The target was the protein-export protein SecB from Chromatiales.

Target sequence: MSETNAANTQPEQPPVLIRKVYLKDSSFEAPNTPQIFSENWKPEVNIQLSNSGTSLGNNAYEVVLSITITTKLGDKTAYLIEVHQAGIFETSGIPEEDIPRFLGTFCPANLFPYLRQTVDDLLHKGGFPGFLLTPVDFDAIYEGQAQQKQQQAAAGEAKH

Starting minibinder: MYEALVLPRDLSPKNDYKMMILGMNIKTEEEAIAIARKAREEYKDELDKYIFMIFGPDGFKEIR

Predicted starting complex, target first:
Amino acid sequence: MSETNAANTQPEQPPVLIRKVYLKDSSFEAPNTPQIFSENWKPEVNIQLSNSGTSLGNNAYEVVLSITITTKLGDKTAYLIEVHQAGIFETSGIPEEDIPRFLGTFCPANLFPYLRQTVDDLLHKGGFPGFLLTPVDFDAIYEGQAQQKQQQAAAGEAKH
Amino acid sequence: MYEALVLPRDLSPKNDYKMMILGMNIKTEEEAIAIARKAREEYKDELDKYIFMIFGPDGFKEIR
Repeated sequence: MSETNAANTQPEQPPVLIRKVYLKDSSFEAPNTPQIFSENWKPEVNIQLSNSGTSLGNNAYEVVLSITITTKLGDKTAYLIEVHQAGIFETSGIPEEDIPRFLGTFCPANLFPYLRQTVDDLLHKGGFPGFLLTPVDFDAIYEGQAQQKQQQAAAGEAKH
Repeated sequence: MYEALVLPRDLSPKNDYKMMILGMNIKTEEEAIAIARKAREEYKDELDKYIFMIFGPDGFKEIR
């Protein structure tokens, strides 16, 4: 009789399901090996990250968290990395007005650890020092964007 | 540390969502502003579609 309370506390369906997490695409290039390994390691790292979401219908979305990393030693490229980390997310319990927050915060936050590990793995396989991507506060980014849009609308109305 | 951002103005759930972080772990506010301004010039014909921002210890700042 130890399982009676578990049946009473389990909802019929959670509001969000992660159906699949997968590497959609990745690439690693080191165009100046082996000579680049003799250079003094003073890297200039440029990182671009993007997050996109696409409706699949039936309350499902593919979310892709993508990164491009270019690292240079002086004028020479040490390596170029591209990773597209994807997941399929279902939203059976999320109101339509909250879907942008879901796609912009929850989804990329769940994908980011997989993307971080893939980047570090590629660096090690390329013979370069690994590094762990700094955490991204997707909630703070979303809140800042929402506040700026609200402030601009209020300012526009005040002019009238 | 600072981040430079390009974010869509329209957050409607009917549209595909996309955002970009143009730089991570930027050490100075001046450098982050420069990156965001460069992106703003690159997308100067689409300023009605995107917001250009930096994010740092003191929060968000829109770059105009």

All structures and binding effects here came from computation rather than measurement.

## Candidate 1: Y17L/I21A

With Y17L/I21A, the binder was predicted to bind worse than the starting design, which remained the current lead. Both mutations shrank side chains on the binder's second strand. Neither design could be placed reliably on the target, so contacts offered no explanation.

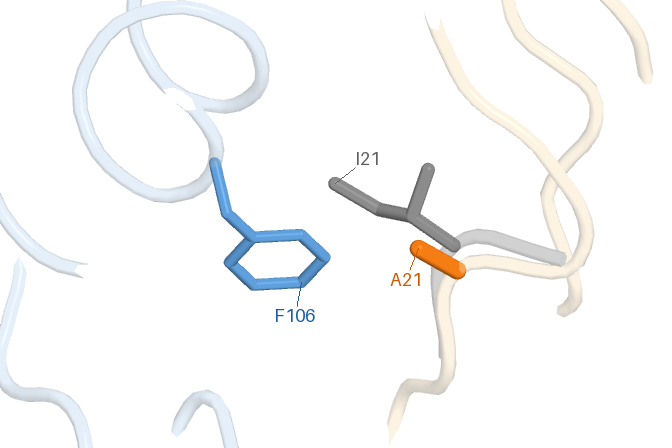
I21A near target Phe106, with the old binder overlaid on the new pose, the old side chain gray, the new one orange and target residues blue. Throughout, dashed lines are the polar contacts of just the one model drawn; some don't hold up in repeat predictions, and the text doesn't count them.

## Candidate 2: R9Q

The binder bearing R9Q engaged the target more tightly in the model and became the current lead. A credible pose emerged, with the binder's neutral loop residue Gln9 grazing target Lys149 and Gln152. Such faint contacts hardly explained the gain.

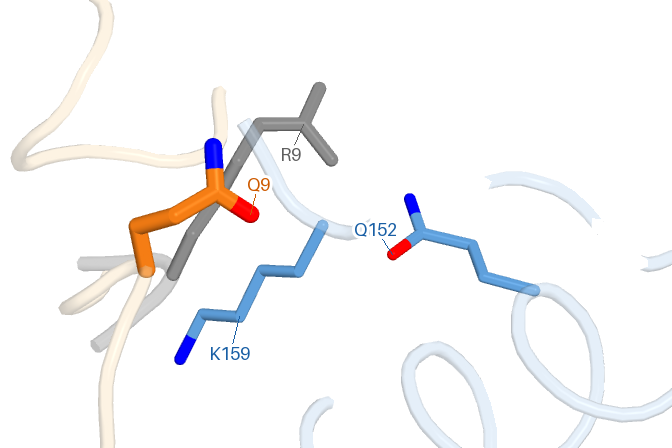
R9Q with target Gln152 and Lys159.

## Candidate 3: L11A

On this prediction, L11A made binding weaker. The binder's Leu11 had reached from a loop to target Pro100, Tyr142 and Gln145, whereas alanine only brushed Pro100. Binder Asp16 also left target Thr54, and binder Met19 traded target Ile141 for Phe138. Losing this nonpolar coverage, with little to compensate, probably hurt.

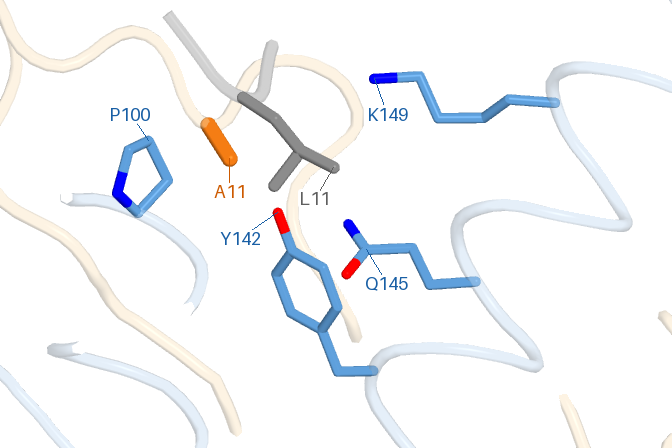
L11A with target Pro100, Tyr142, Gln145 and Lys149.

## Candidate 4: L7F

If L7F was made, the binder was expected to bind worse. Leu7, on its first strand, had rested against target Ile141 and Gln145, and the variant had no dependable pose. The larger ring may have fitted poorly among its neighbors in this particular design.

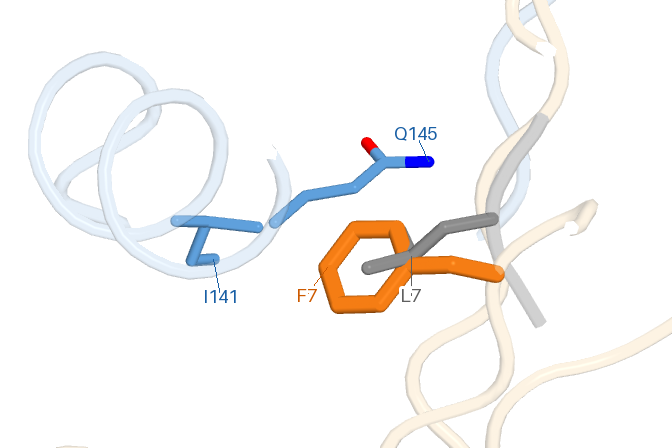
L7F with target Ile141 and Gln145.

## Candidate 5: Y17R

The binder bearing Y17R was predicted to hold the target far less tightly than the current lead. Its Tyr17 had formed a backbone hydrogen bond with target Gly53 while lying against Leu103 and Gly104. With arginine, the pose became uncertain. A flexible, charged side chain was likely a poor substitute for an aromatic ring on this nonpolar patch.

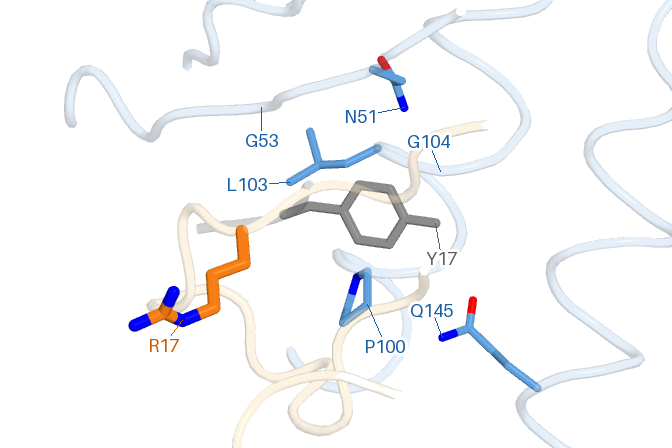
Y17R overlaid on the earlier pose, with target Gly53, Leu103 and Gly104.

## Candidate 6: P8Y

P8Y weakened predicted binding. The binder's Pro8, on the first strand, had nestled against target Gln145 and hydrogen-bonded to it through the backbone. Tyrosine left no reliable placement. Proline restricts backbone rotation, so it may have held this segment in a useful shape.

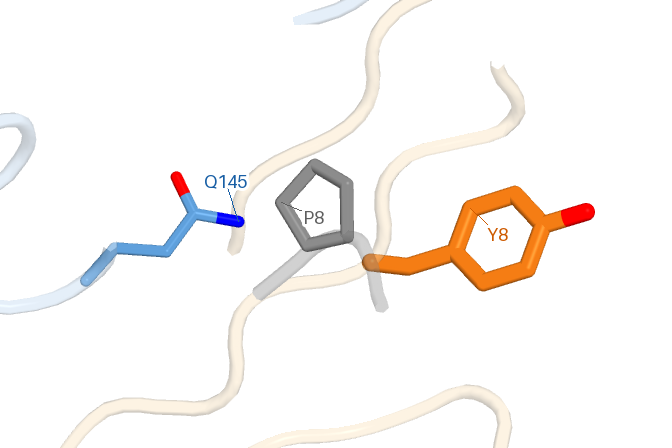
P8Y with target Gln145.

## Candidate 7: Q9H/R64Q

With Q9H/R64Q, the binder was expected to bind worse. Its Gln9 had only skimmed target Lys149 and Gln152, and its terminal Arg64 had skimmed Gln152. Those light touches did not explain why the pose became doubtful, and neither mutation could be singled out.

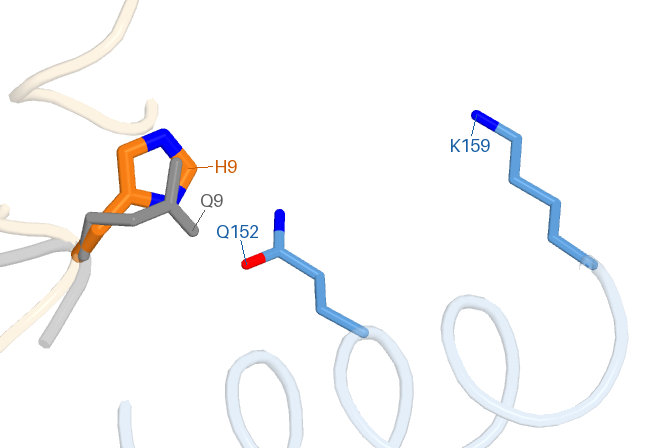
Q9H with target Gln152 and Lys159.

## Candidate 8: P8L/L11R

The binder bearing P8L/L11R engaged the target less tightly in the model and had no convincing pose. It gave up both the rigid proline beside target Gln145 and the leucine covering target Pro100 and Tyr142. Each binder position had already suffered from a single mutation, so either could have contributed.

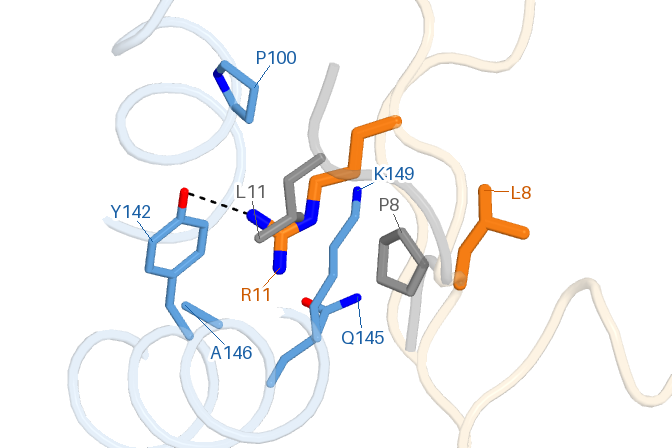
P8L/L11R with target Pro100, Tyr142 and Gln145.

## Candidate 9: Q9R/K18H

On this prediction, Q9R/K18H strengthened binding, and both mutations went into the current lead. The binder's restored Arg9 made no lasting target contact. On its second strand, Lys18 had simply leaned on target Ser52, whereas His18 hydrogen-bonded to it. That bond was a plausible source of the gain, though K18H was never tested alone.

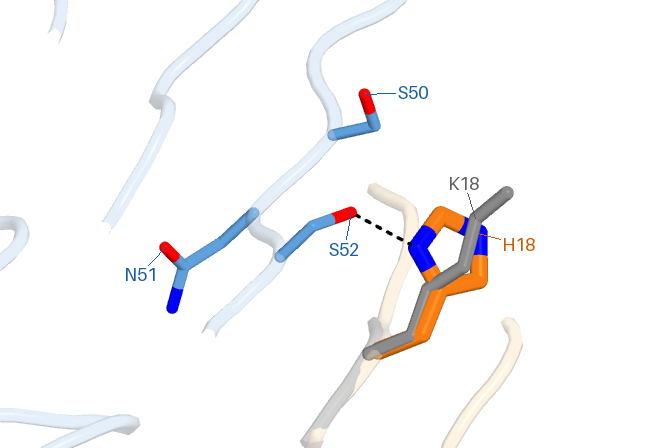
K18H with target Ser50, Asn51 and Ser52.

## Candidate 10: P8H/M19Y

If P8H/M19Y was introduced, the binder was predicted to bind far worse. Its Met19 had paired backbones with target Asn51 and touched Ile141, while its Pro8 had engaged target Gln145. The variant could not be positioned reliably. Tyrosine may have crowded the paired strands, but the loss of proline was also a suspect.

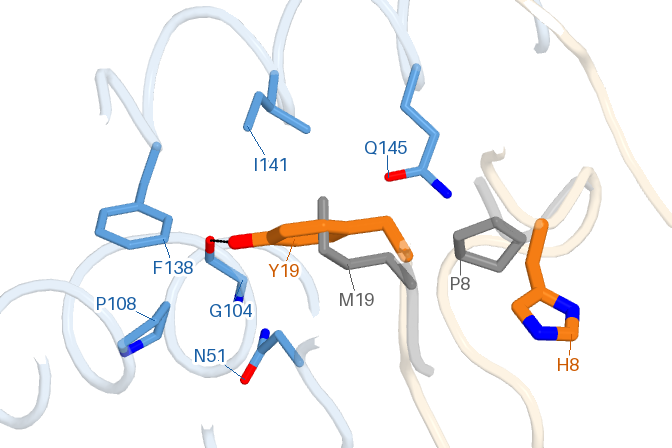
P8H/M19Y with target Asn51, Ile141 and Gln145.

## Candidate 11: M20E

The binder bearing M20E gripped the target more tightly in the model and took over as the current lead. Methionine and glutamate both lay against target Ser50, and binder Phe55 lost its contact with target Ala140. The contacts did not account for the improvement, although glutamate may better suit this polar face of the paired strands.

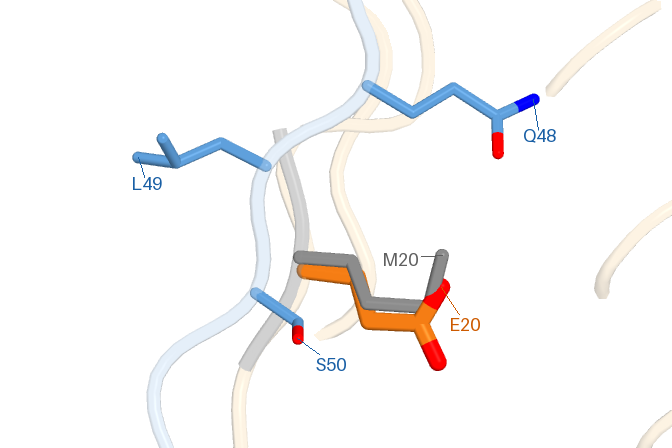
M20E with target Gln48, Leu49 and Ser50.

## Candidate 12: P8A/R9N

P8A/R9N made predicted binding far weaker. The binder's Ala8 kept the backbone hydrogen bond to target Gln145, and its Asn9 grazed target Lys149, as arginine had, plus Gln152. Farther along, binder Pro13 left target Pro100 and binder Met19 picked up target Phe138. A looser loop could explain the loss, but the mutations' effects could not be separated.

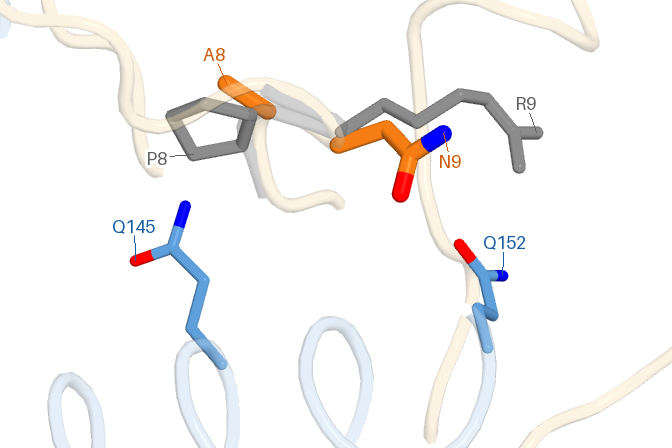
P8A/R9N with target Gln145 and Gln152.

## Candidate 13: P13H/E62Q/R64L

With P13H/E62Q/R64L, the binder was expected to bind far worse, and its pose became unreliable. Its loop residue Pro13 had sat against target Glu96 and Pro100. Its Glu62, on the fourth strand, had hydrogen-bonded to target Gln148 and Gln152, while its Arg64 only brushed Gln152. Disturbing two separate contact regions together left the cause unresolved.

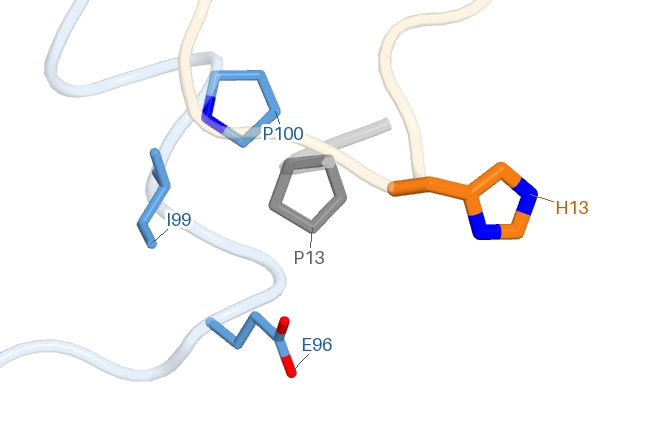
P13H overlaid on the earlier pose, with target Glu96, Ile99 and Pro100.

## Candidate 14: Y17H

The binder bearing Y17H was modelled as engaging the target far less tightly, with no trustworthy pose. Histidine kept an aromatic ring, but a smaller, more polar one. It probably could not cover target Leu103 and Gly104 as tyrosine had.

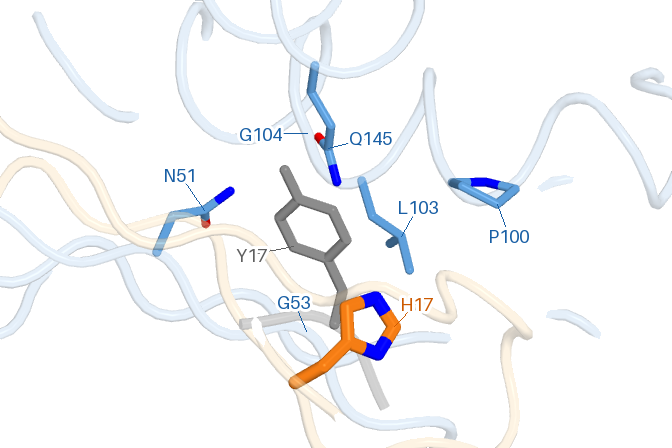
Y17H overlaid on the earlier pose, with target Gly53, Leu103 and Gly104.

## Candidate 15: Y17M/I21V/F60W

On this prediction, Y17M/I21V/F60W weakened binding greatly and left the pose unresolved. Besides removing the binder's Tyr17, it shortened its Ile21, which had paired backbones with target Leu49 and touched Ile141. It also enlarged binder Phe60, which had lain across target Ala140, Ile141 and Gly144. Losing the tyrosine might have sufficed, so little could be concluded about the other mutations.

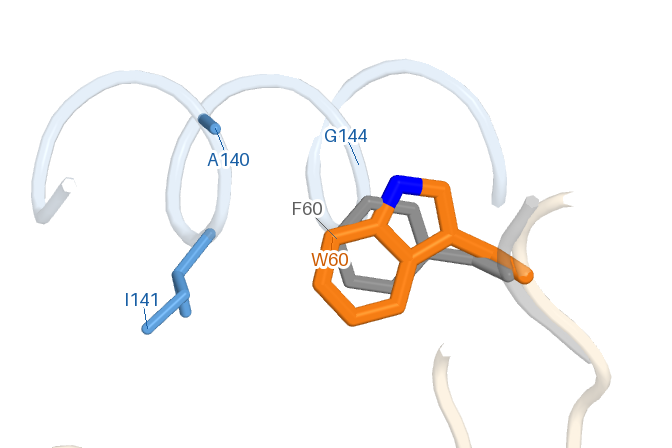
F60W overlaid on the earlier pose, with target Ala140, Ile141 and Gly144.

## Candidate 16: Y17V/R64L

If Y17V/R64L was made, the binder was predicted to bind far worse, again without a dependable pose. Valine is nonpolar but probably too short to replace the tyrosine over target Leu103 and Gly104. The binder's Arg64 had only skimmed target Gln152, making R64L the less likely cause, though it was not isolated.

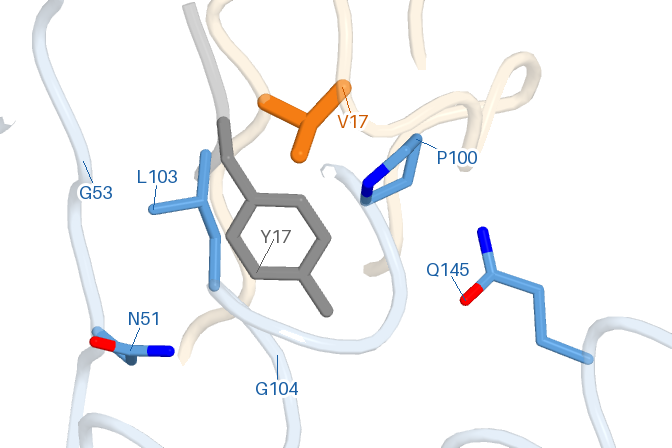
Y17V overlaid on the earlier pose, with target Gly53, Leu103 and Gly104.

## Candidate 17: L7F/L11P/M53F

The binder bearing L7F/L11P/M53F engaged the target more tightly in the model and became the current lead. Its Phe7 kept leucine's contacts with target Ile141 and Gln145, while its Pro11 retained only target Pro100. On the third strand, binder Phe53 reached target Gln145 as well as the Gln148 that methionine had touched.

The interface also rearranged. Binder Tyr17 gained target Pro100 and Tyr142, binder Pro8 switched its backbone hydrogen bond from target Gln145 to Lys149, and binder Met19 and Ile21 left target Ile141. L7F alone had lowered predicted binding earlier, so its effect probably depended on context. Tyr17 and Phe53 may have covered what Leu11 vacated, but no single mutation could be credited.

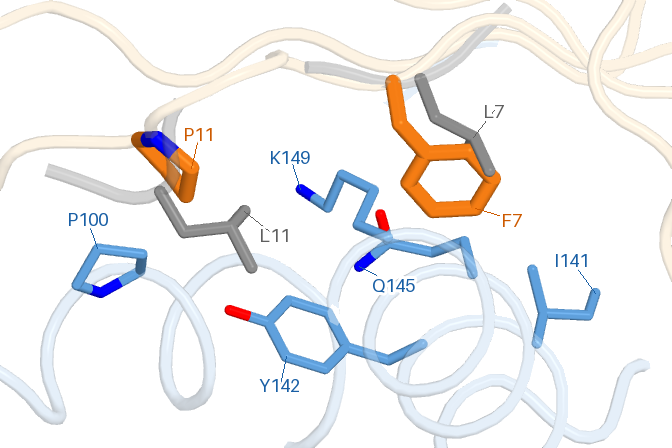
L7F/L11P with target Pro100, Ile141, Tyr142, Gln145 and Lys149.

## Candidate 18: M24F

M24F left predicted binding about the same and was not carried forward. The binder's loop residue Met24 had touched target Ile47 and Leu49, and phenylalanine added Val136. This nonpolar patch seemed to accept either side chain without rewarding the extra contact.

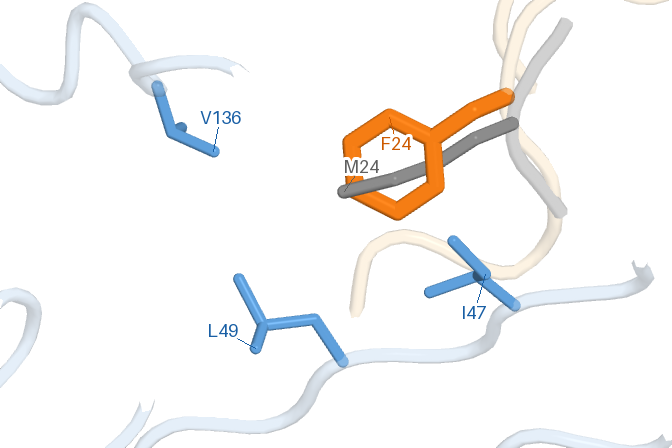
M24F with target Ile47, Leu49 and Val136.

## Candidate 19: I51E

With I51E, the binder was expected to bind worse. Its Ile51, on the third strand, had rested against target Lys149, and glutamate kept that contact while adding a salt bridge. Binder Leu5 gained target Ile141 and binder Phe7 gained Tyr142, but binder Phe60 and Glu62 lost packing against target Gln148 and Gln152, respectively. Exposed salt bridges often yield little, and this one perhaps failed to offset those losses.

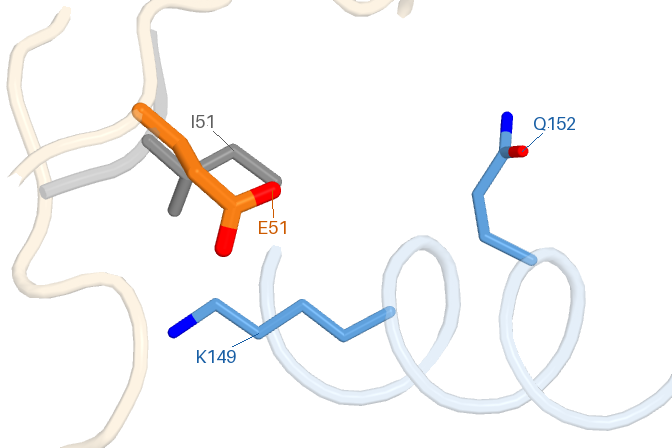
I51E with target Lys149 and Gln152.

## What the predictions favored

Candidate 17 was the best overall, with a confidently modelled interface and far better predicted binding than the start. It carried L7F/L11P/K18H/M20E/M53F.

Final sequence: MYEALVFPRDPSPKNDYHMEILGMNIKTEEEAIAIARKAREEYKDELDKYIFFIFGPDGFKEIR

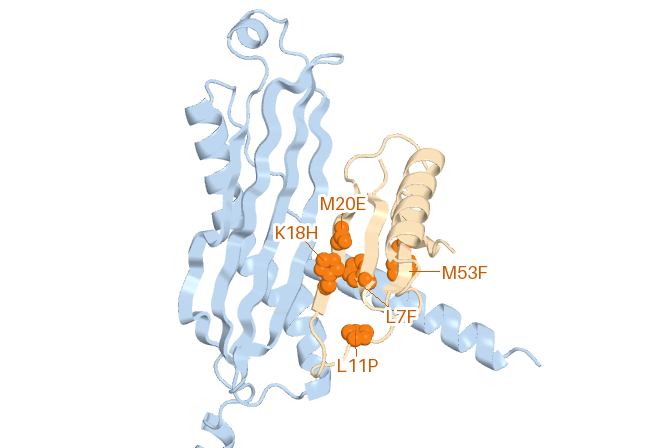
The final complex, with the target pale blue, the binder pale orange and side chains that differ from the start as orange spheres.

The predictions favored a binder strand paired with the target's, with binder Tyr17, Met19 and Ile21 making backbone hydrogen bonds to target Gly53, Asn51 and Leu49. Position 17 appeared to need a large aromatic ring covering target Pro100, Leu103, Gly104 and Tyr142. The strand's other face suited polar residues, with binder His18 at target Ser52 and binder Glu20 at target Ser50.

Along the target helix from Ile141 to Gln152, the favored design used nonpolar packing from binder Phe7, Ile51, Phe53 and Phe60. Hydrogen bonds ran from the binder's Pro8 and Arg9 backbone to target Lys149, and from binder Glu62 to target Gln152. Binder Pro11 and Pro13 met the target helix bearing Glu96, Ile99 and Pro100, while methionine or phenylalanine at binder position 24 covered target Ile47 and Leu49.

The predictions argued against replacing binder Tyr17 or Pro8, since every candidate that did so fared worse. They also discouraged trimming binder position 11 to alanine or trading binder Ile51 for a salt bridge.